# Substitutions in a minibinder against ferredoxin:thioredoxin reductase

A phenylalanine on one helix of ferredoxin:thioredoxin reductase is the landmark of this site, with side chains from two binder helices gathered around its ring. Beside it lie a second phenylalanine, several charged residues and some cysteine-bearing loops. All structures and outcomes here come from computational prediction, and none is a laboratory measurement.

Target sequence, possibly one domain of the protein: MNGIEEARRFVERVARRRGWAINPDERFVSFLVEGLARQRDRHGYYLCPCRESWEDREKDRDVVCPCVYAEADIAEYGQCFCGLFFSREAAREGREARSIPERRPPERCP

Starting minibinder: QEELEEKASELIEKEEFDYFMNAFRIVRRLQRESGLSSEDATELLKAFFDFFAEEHGADPDDVEEAMDIFAKLLR

A model of the two together, with the target as the first chain:
């Protein structure tokens, strides 16, 4: 099984376990899934594709997918930071991914 | 010979994707730190993508596709 297929299945498992929707824009999701696969190849874990890395798993722990900020972002904005996961309501309404504020504290950013 | 060409093509595609993702991460950091408008952030990302495309001869359609995707996360 190639790394993109593994990352896709991982994303599906996360959404199922958390009760989230996956962004219905399949081109967008395919791009981010490839980003996750590349992050795993590079770092050994599914680091958020939209965030910079410390090159240190412990310092990156908060942004290993699903990041620790995703639940709050989805509750407040209907989507996580990278736009991969939506609330079910946001997906039903046909919302598109957009920029949302960075919830990660500045001191945690590389 | 054909095997080498296929492997080289795969490496180029991976470099292109990595460059686009890195450029996006840089632009998002600047947007957070400097308060770049959505328009300015989008123009900056396009400049990164255009620079890469000129240097490596990337397909303009691939550049446009990547821009369509990442621009959503800048506005």
């Amino acid at each position: 099984m190639n790394g993109i297929e593994e990352a896709r299945r991982f994303v599906e498992r996360v959404a199922r376990r958390r009760g989230w929707a996956i962004n219905p824009d399949e081109r967008f999701v395919s791009f981010l899934v490839e980003g996750l696969a590349r992050q795993r190849d590079r770092h050994g874990y599914y680091l958020c594709p939209c965030r910079e890395s410390w090159e240190d798993r412990e310092k990156d722990r908060d942004v290993v997918c699903p990041c620790v900020y995703a639940e709050a972002d989805i509750a407040e904005y209907g989507q996580c930071f990278c736009g991969l996961f939506f609330s079910r309501e946001a997906a039903r309404e046909g919302r598109e991914a957009r920029s949302i504020p960075e919830r990660r504290p500045p001191e945690r950013c590389p | 010979q054909e095997e080498l060409e296929e492997k080289a093509s795969e490496l180029i595609e991976k470099e292109e994707f990595d460059y686009f993702m890195n450029a996006f991460r840089i632009v998002r950091r600047l947007q957070r730190e400097s308060g770049l408008s959505s328009e300015d952030a989008t123009e900056l990302l396009k400049a990164f993508f255009d620079f890469f495309a000129e240097e490596h001869g990337a397909d303009p359609d691939d550049v446009e596709e990547a821009m369509d995707i990442f621009a959503k996360l800048l506005r």

That landmark is target F31. The binder faces the site with helices 1 and 3, and each mutant is built on the running best and compared with it.

## K72S

Predicted affinity is lower with K72S. The lysine, on binder helix 3, lies against target F28, whereas serine only grazes that ring and the A97 to S99 loop. Binder D68 gains a salt bridge to target R27, but binder R28 loses its hydrogen bond to the target's I100 backbone. Serine is probably too short to cover F28.

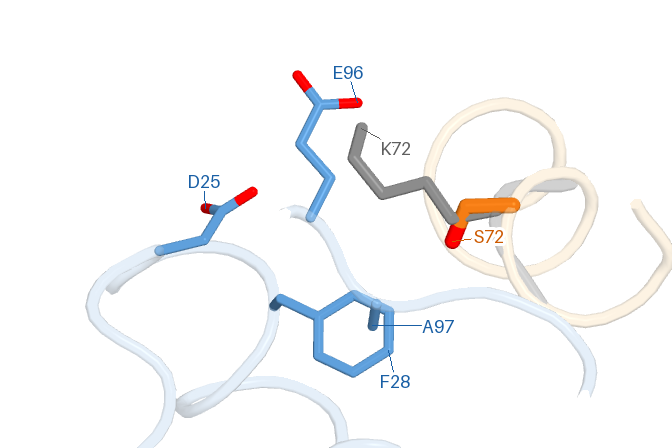
K72S near target D25, F28, E96 and A97, with the old side chain gray, the new one orange and target residues blue. In every panel, a dashed line is a polar contact in that particular model; a bond that most other predictions lack is treated as absent in the text.

## E65V

E65V leaves predicted binding essentially unchanged. The glutamate on helix 3 forms a salt bridge with target R27, which valine hardly reaches. This ion pair seems to contribute little, perhaps because water competes for both charges.

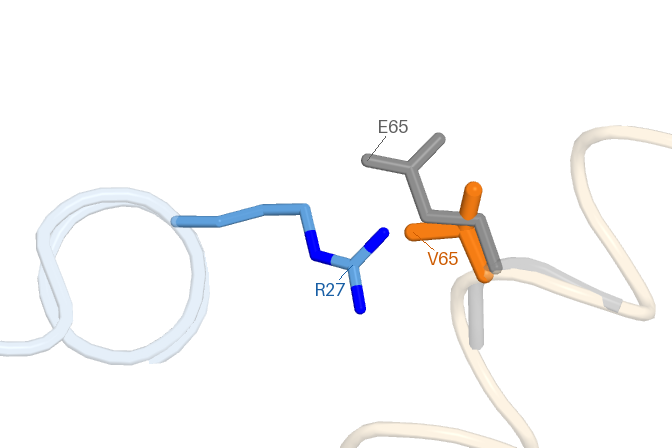
E65V beside target R27.

## F24T

The modelled interface deteriorates sharply with F24T. The phenylalanine on helix 1 rests against target C50, and with threonine the binder cannot be placed reliably at all. A small, polar, β-branched residue may both remove needed packing and weaken the helix.

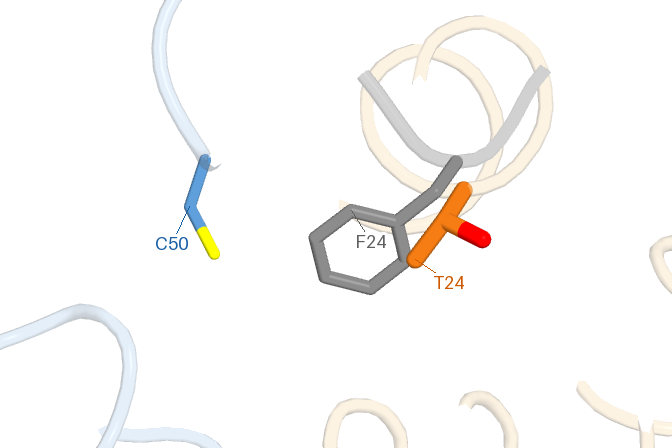
F24T beside target C50.

## R29H

For R29H, the predicted effect is negative. The arginine on helix 1 lies along target E52 and forms a salt bridge with it, while histidine makes no lasting contact. Being shorter and mostly neutral, histidine is likely a poor partner for that carboxylate.

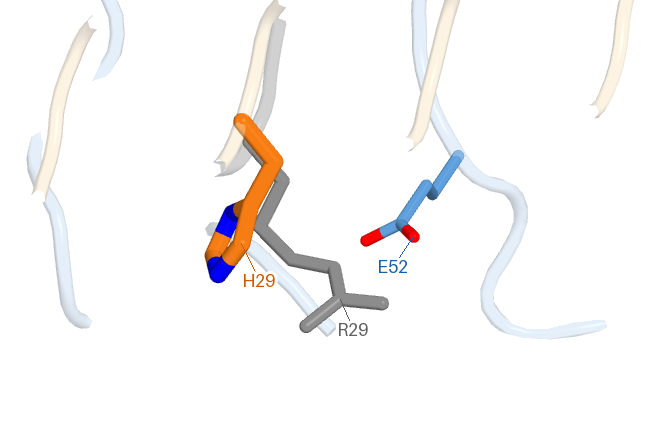
R29H beside target E52.

## L73P

Predicted binding is greatly reduced by L73P. The leucine on helix 3 makes hydrophobic contact with target F28 and C82, and the proline mutant has no dependable bound arrangement. Proline also lacks the backbone NH used in helical hydrogen bonding, so lost packing and a distorted helix could both contribute.

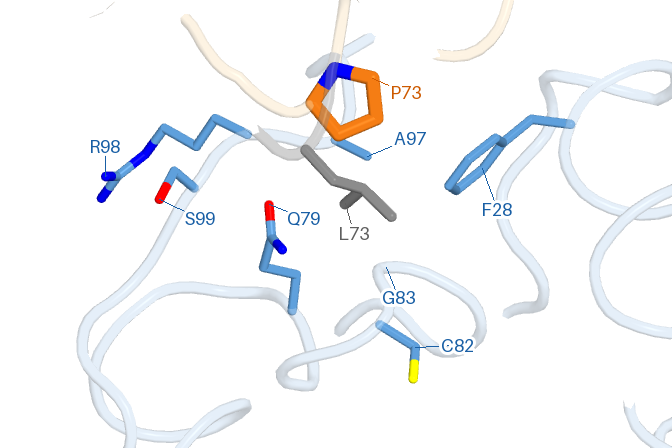
L73P among target F28, Q79, C82, G83 and A97 to S99.

## L11R

L11R makes the modelled interaction stronger. Neither leucine nor arginine at this helix 1 position touches the target consistently, so the contacts do not explain the gain. This mutant becomes the running best.

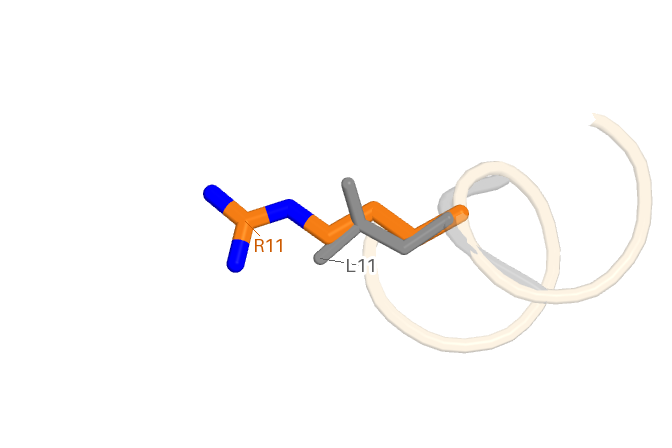
L11R, with no target residue near enough to draw.

## R25K

With R25K, the modelled interaction gets weaker. The arginine on helix 1 hydrogen-bonds to the backbone of target P49 and R51 and lies against C50, R51 and E52, despite the like charge of target R42 nearby. Lysine keeps only the packing on C50 and R51. Elsewhere, binder K72 trades its salt bridge with target E96 for one with D25, and binder K14 is no longer close to target R38's positive charge. Since the substitution conserves charge, the guanidinium group's hydrogen bonding is probably what counts.

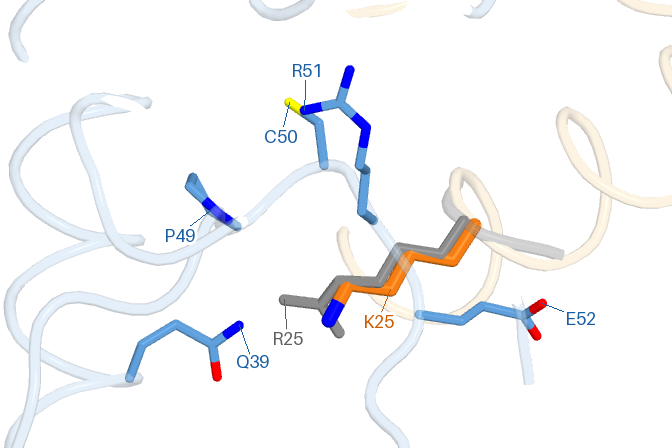
R25K near target Q39 and P49 to E52.

## M21F

Predicted affinity is higher with M21F. Methionine on helix 1 touches only target P49, while phenylalanine also reaches F31, L32 and G35. Glycine has no side chain, so it plausibly leaves room for a ring to settle between the target helix and the proline. The gain comes even though binder D18 loses its salt bridge to target R42, and M21F joins L11R in the running best.

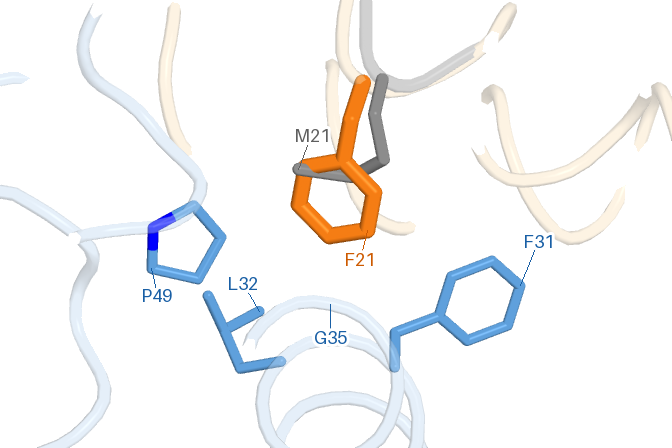
M21F among target F31, L32, G35 and P49.

## F24W

F24W reduces predicted binding. Tryptophan keeps the contact with target C50 and adds F81, so the contacts alone do not account for the loss. Taken with the threonine mutant, it suggests a space that suits phenylalanine better than either a smaller or a bulkier side chain.

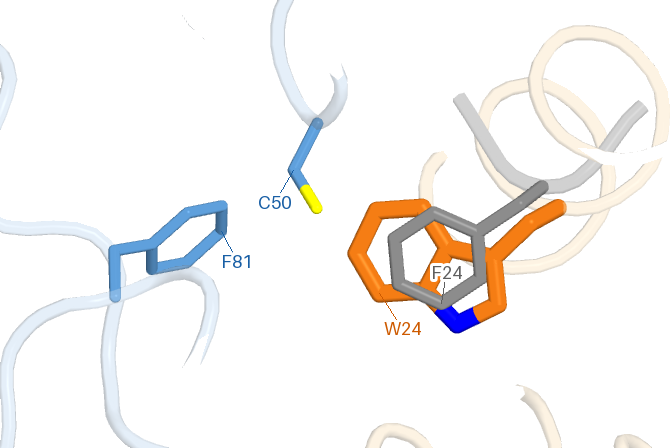
F24W beside target C50 and F81.

## F17M

The modelled interface improves with F17M. Phenylalanine on helix 1 lies against target F31, E34 and G35, and methionine retains F31 and E34. Binder F21, one turn along, now also covers G35, so a flexible chain may fit next to it more easily than another ring, though this is only an inference. F17M is carried forward.

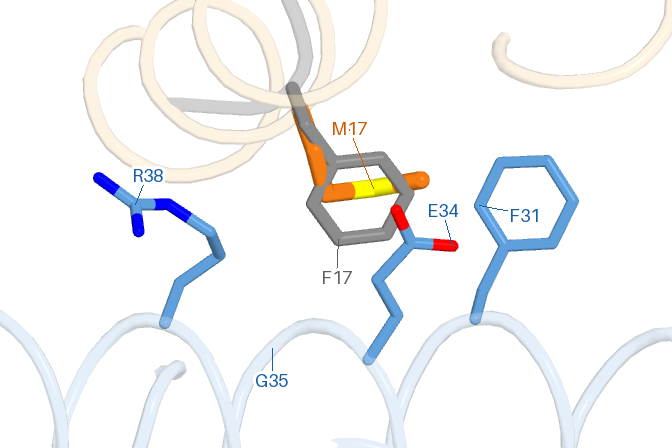
F17M near target F31, E34, G35 and R38.

## I12P

I12P has a roughly neutral predicted effect. Neither residue at this helix 1 position holds a contact with the target, although binder E65 gains some packing against target R27. Proline can still destabilize a helix in ways a predicted complex misses, and the running best keeps isoleucine.

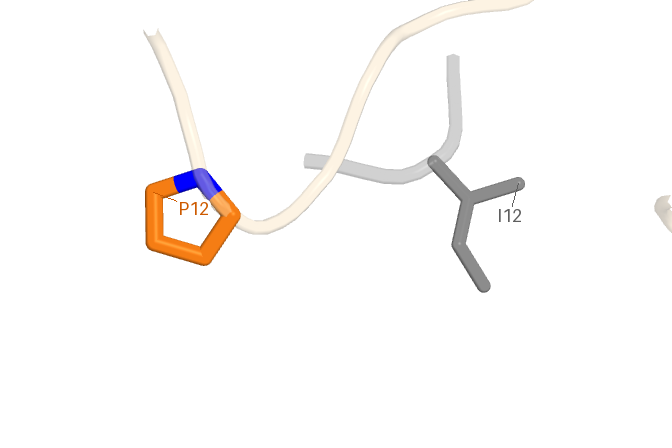
I12P, with the old binder overlaid on the new pose and no target residue close enough to show.

## K72E

The predicted effect of K72E is negative. In the running best, the lysine lies on target F28, pairs with E96 and makes a backbone-to-backbone hydrogen bond with S99. Glutamate keeps only the F28 contact and brings negative charge close to target D25 and E96. Together with K72S, this points to a need for both length and positive charge.

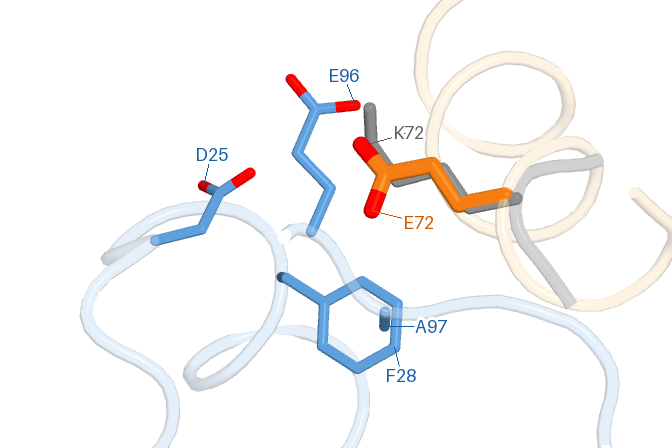
K72E near target D25, F28, E96 and A97.

## E65S

Predicted binding is about the same with E65S. The glutamate pairs with target R27 and by now also touches F31, while serine merely brushes them. As with valine, the salt bridge appears dispensable.

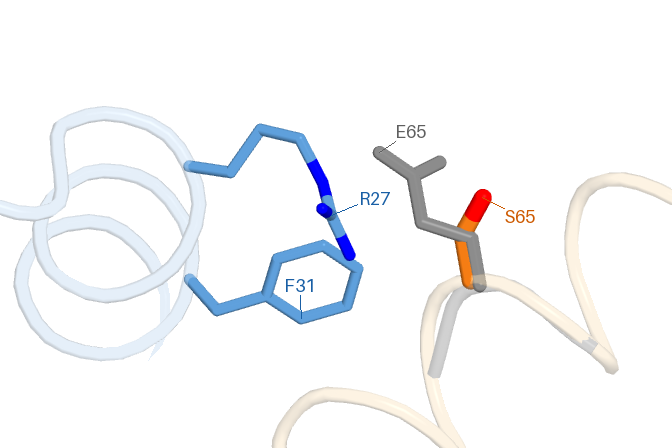
E65S beside target R27 and F31.

## R28V

The modelled interface holds steady with R28V. The arginine on helix 1 rests on target F81 and hydrogen-bonds to the I100 backbone, whereas valine just skims F81. Those contacts seem to add little, which also makes the hydrogen bond lost in K72S a less likely cause of that decline. The substitution is not kept.

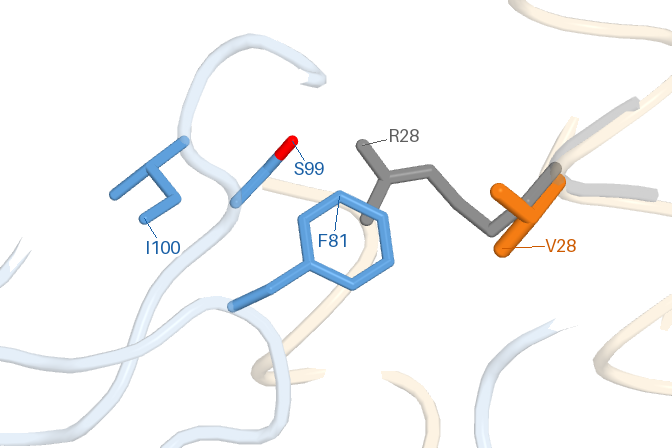
R28V near target F81, S99 and I100.

## E65D

E65D leaves predicted affinity about where it was. The shorter aspartate preserves the salt bridge to target R27 but gives up the contact with F31. The outcome at position 65 is thus similar with or without an acid, and glutamate stays.

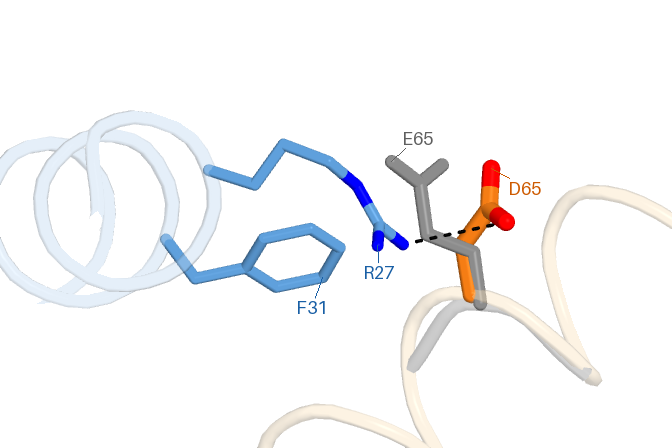
E65D beside target R27 and F31.

## F70M

With F70M, the modelled interaction is neither stronger nor weaker to any clear degree. Methionine on helix 3 meets target F31 just as phenylalanine does. Binder F20 also comes into contact with F31, while binder E65 leaves that ring and binder I69 leaves target R27. A sizeable hydrophobic side chain seems sufficient here, and the running best is unchanged.

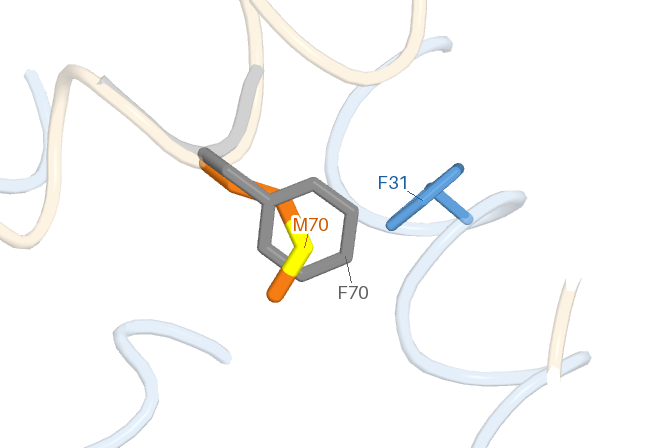
F70M beside target F31.

## What this target wants from a binder

The best design overall is L11R+F17M+M21F. Its interface is confidently modelled, and its predicted binding is greatly improved over the start.

Final sequence: QEELEEKASERIEKEEMDYFFNAFRIVRRLQRESGLSSEDATELLKAFFDFFAEEHGADPDDVEEAMDIFAKLLR

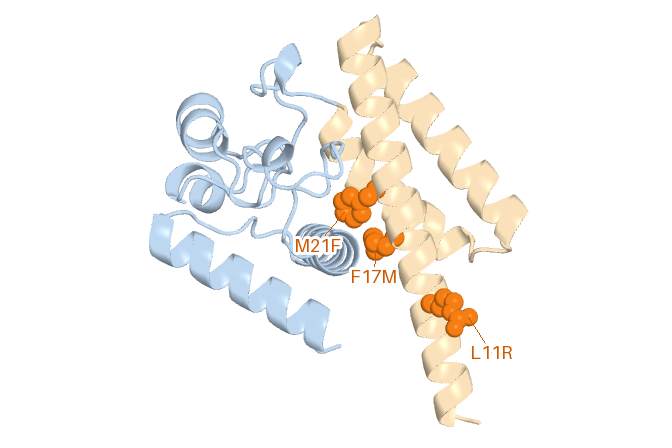
The final complex, with the target pale blue, the binder pale orange and the side chains that differ from the start as orange spheres.

The predictions favor hydrophobic cover over target F28, F31 and the neighboring loops. On the binder, that means phenylalanine at 21 reaching from F31 to P49, methionine at 17 beside it, phenylalanine at 24 against C50, and leucine at 73 against F28 and C82. Position 70 accepts phenylalanine or methionine. Binder A66 and I69 also touch F31 but remain untested.

Around this core, the models prefer long, positive side chains: binder R25 for the target backbone around P49, R29 for target E52, and K72 for target F28 and the acids near it. R11 is favored too, without an evident contact. Binder positions 28 and 65 tolerate the substitutions tried, despite their polar contacts.

The largest predicted losses come from threonine at 24 and proline at 73. The predictions also argue against tryptophan at 24, lysine at 25, histidine at 29, and a short or acidic residue at 72.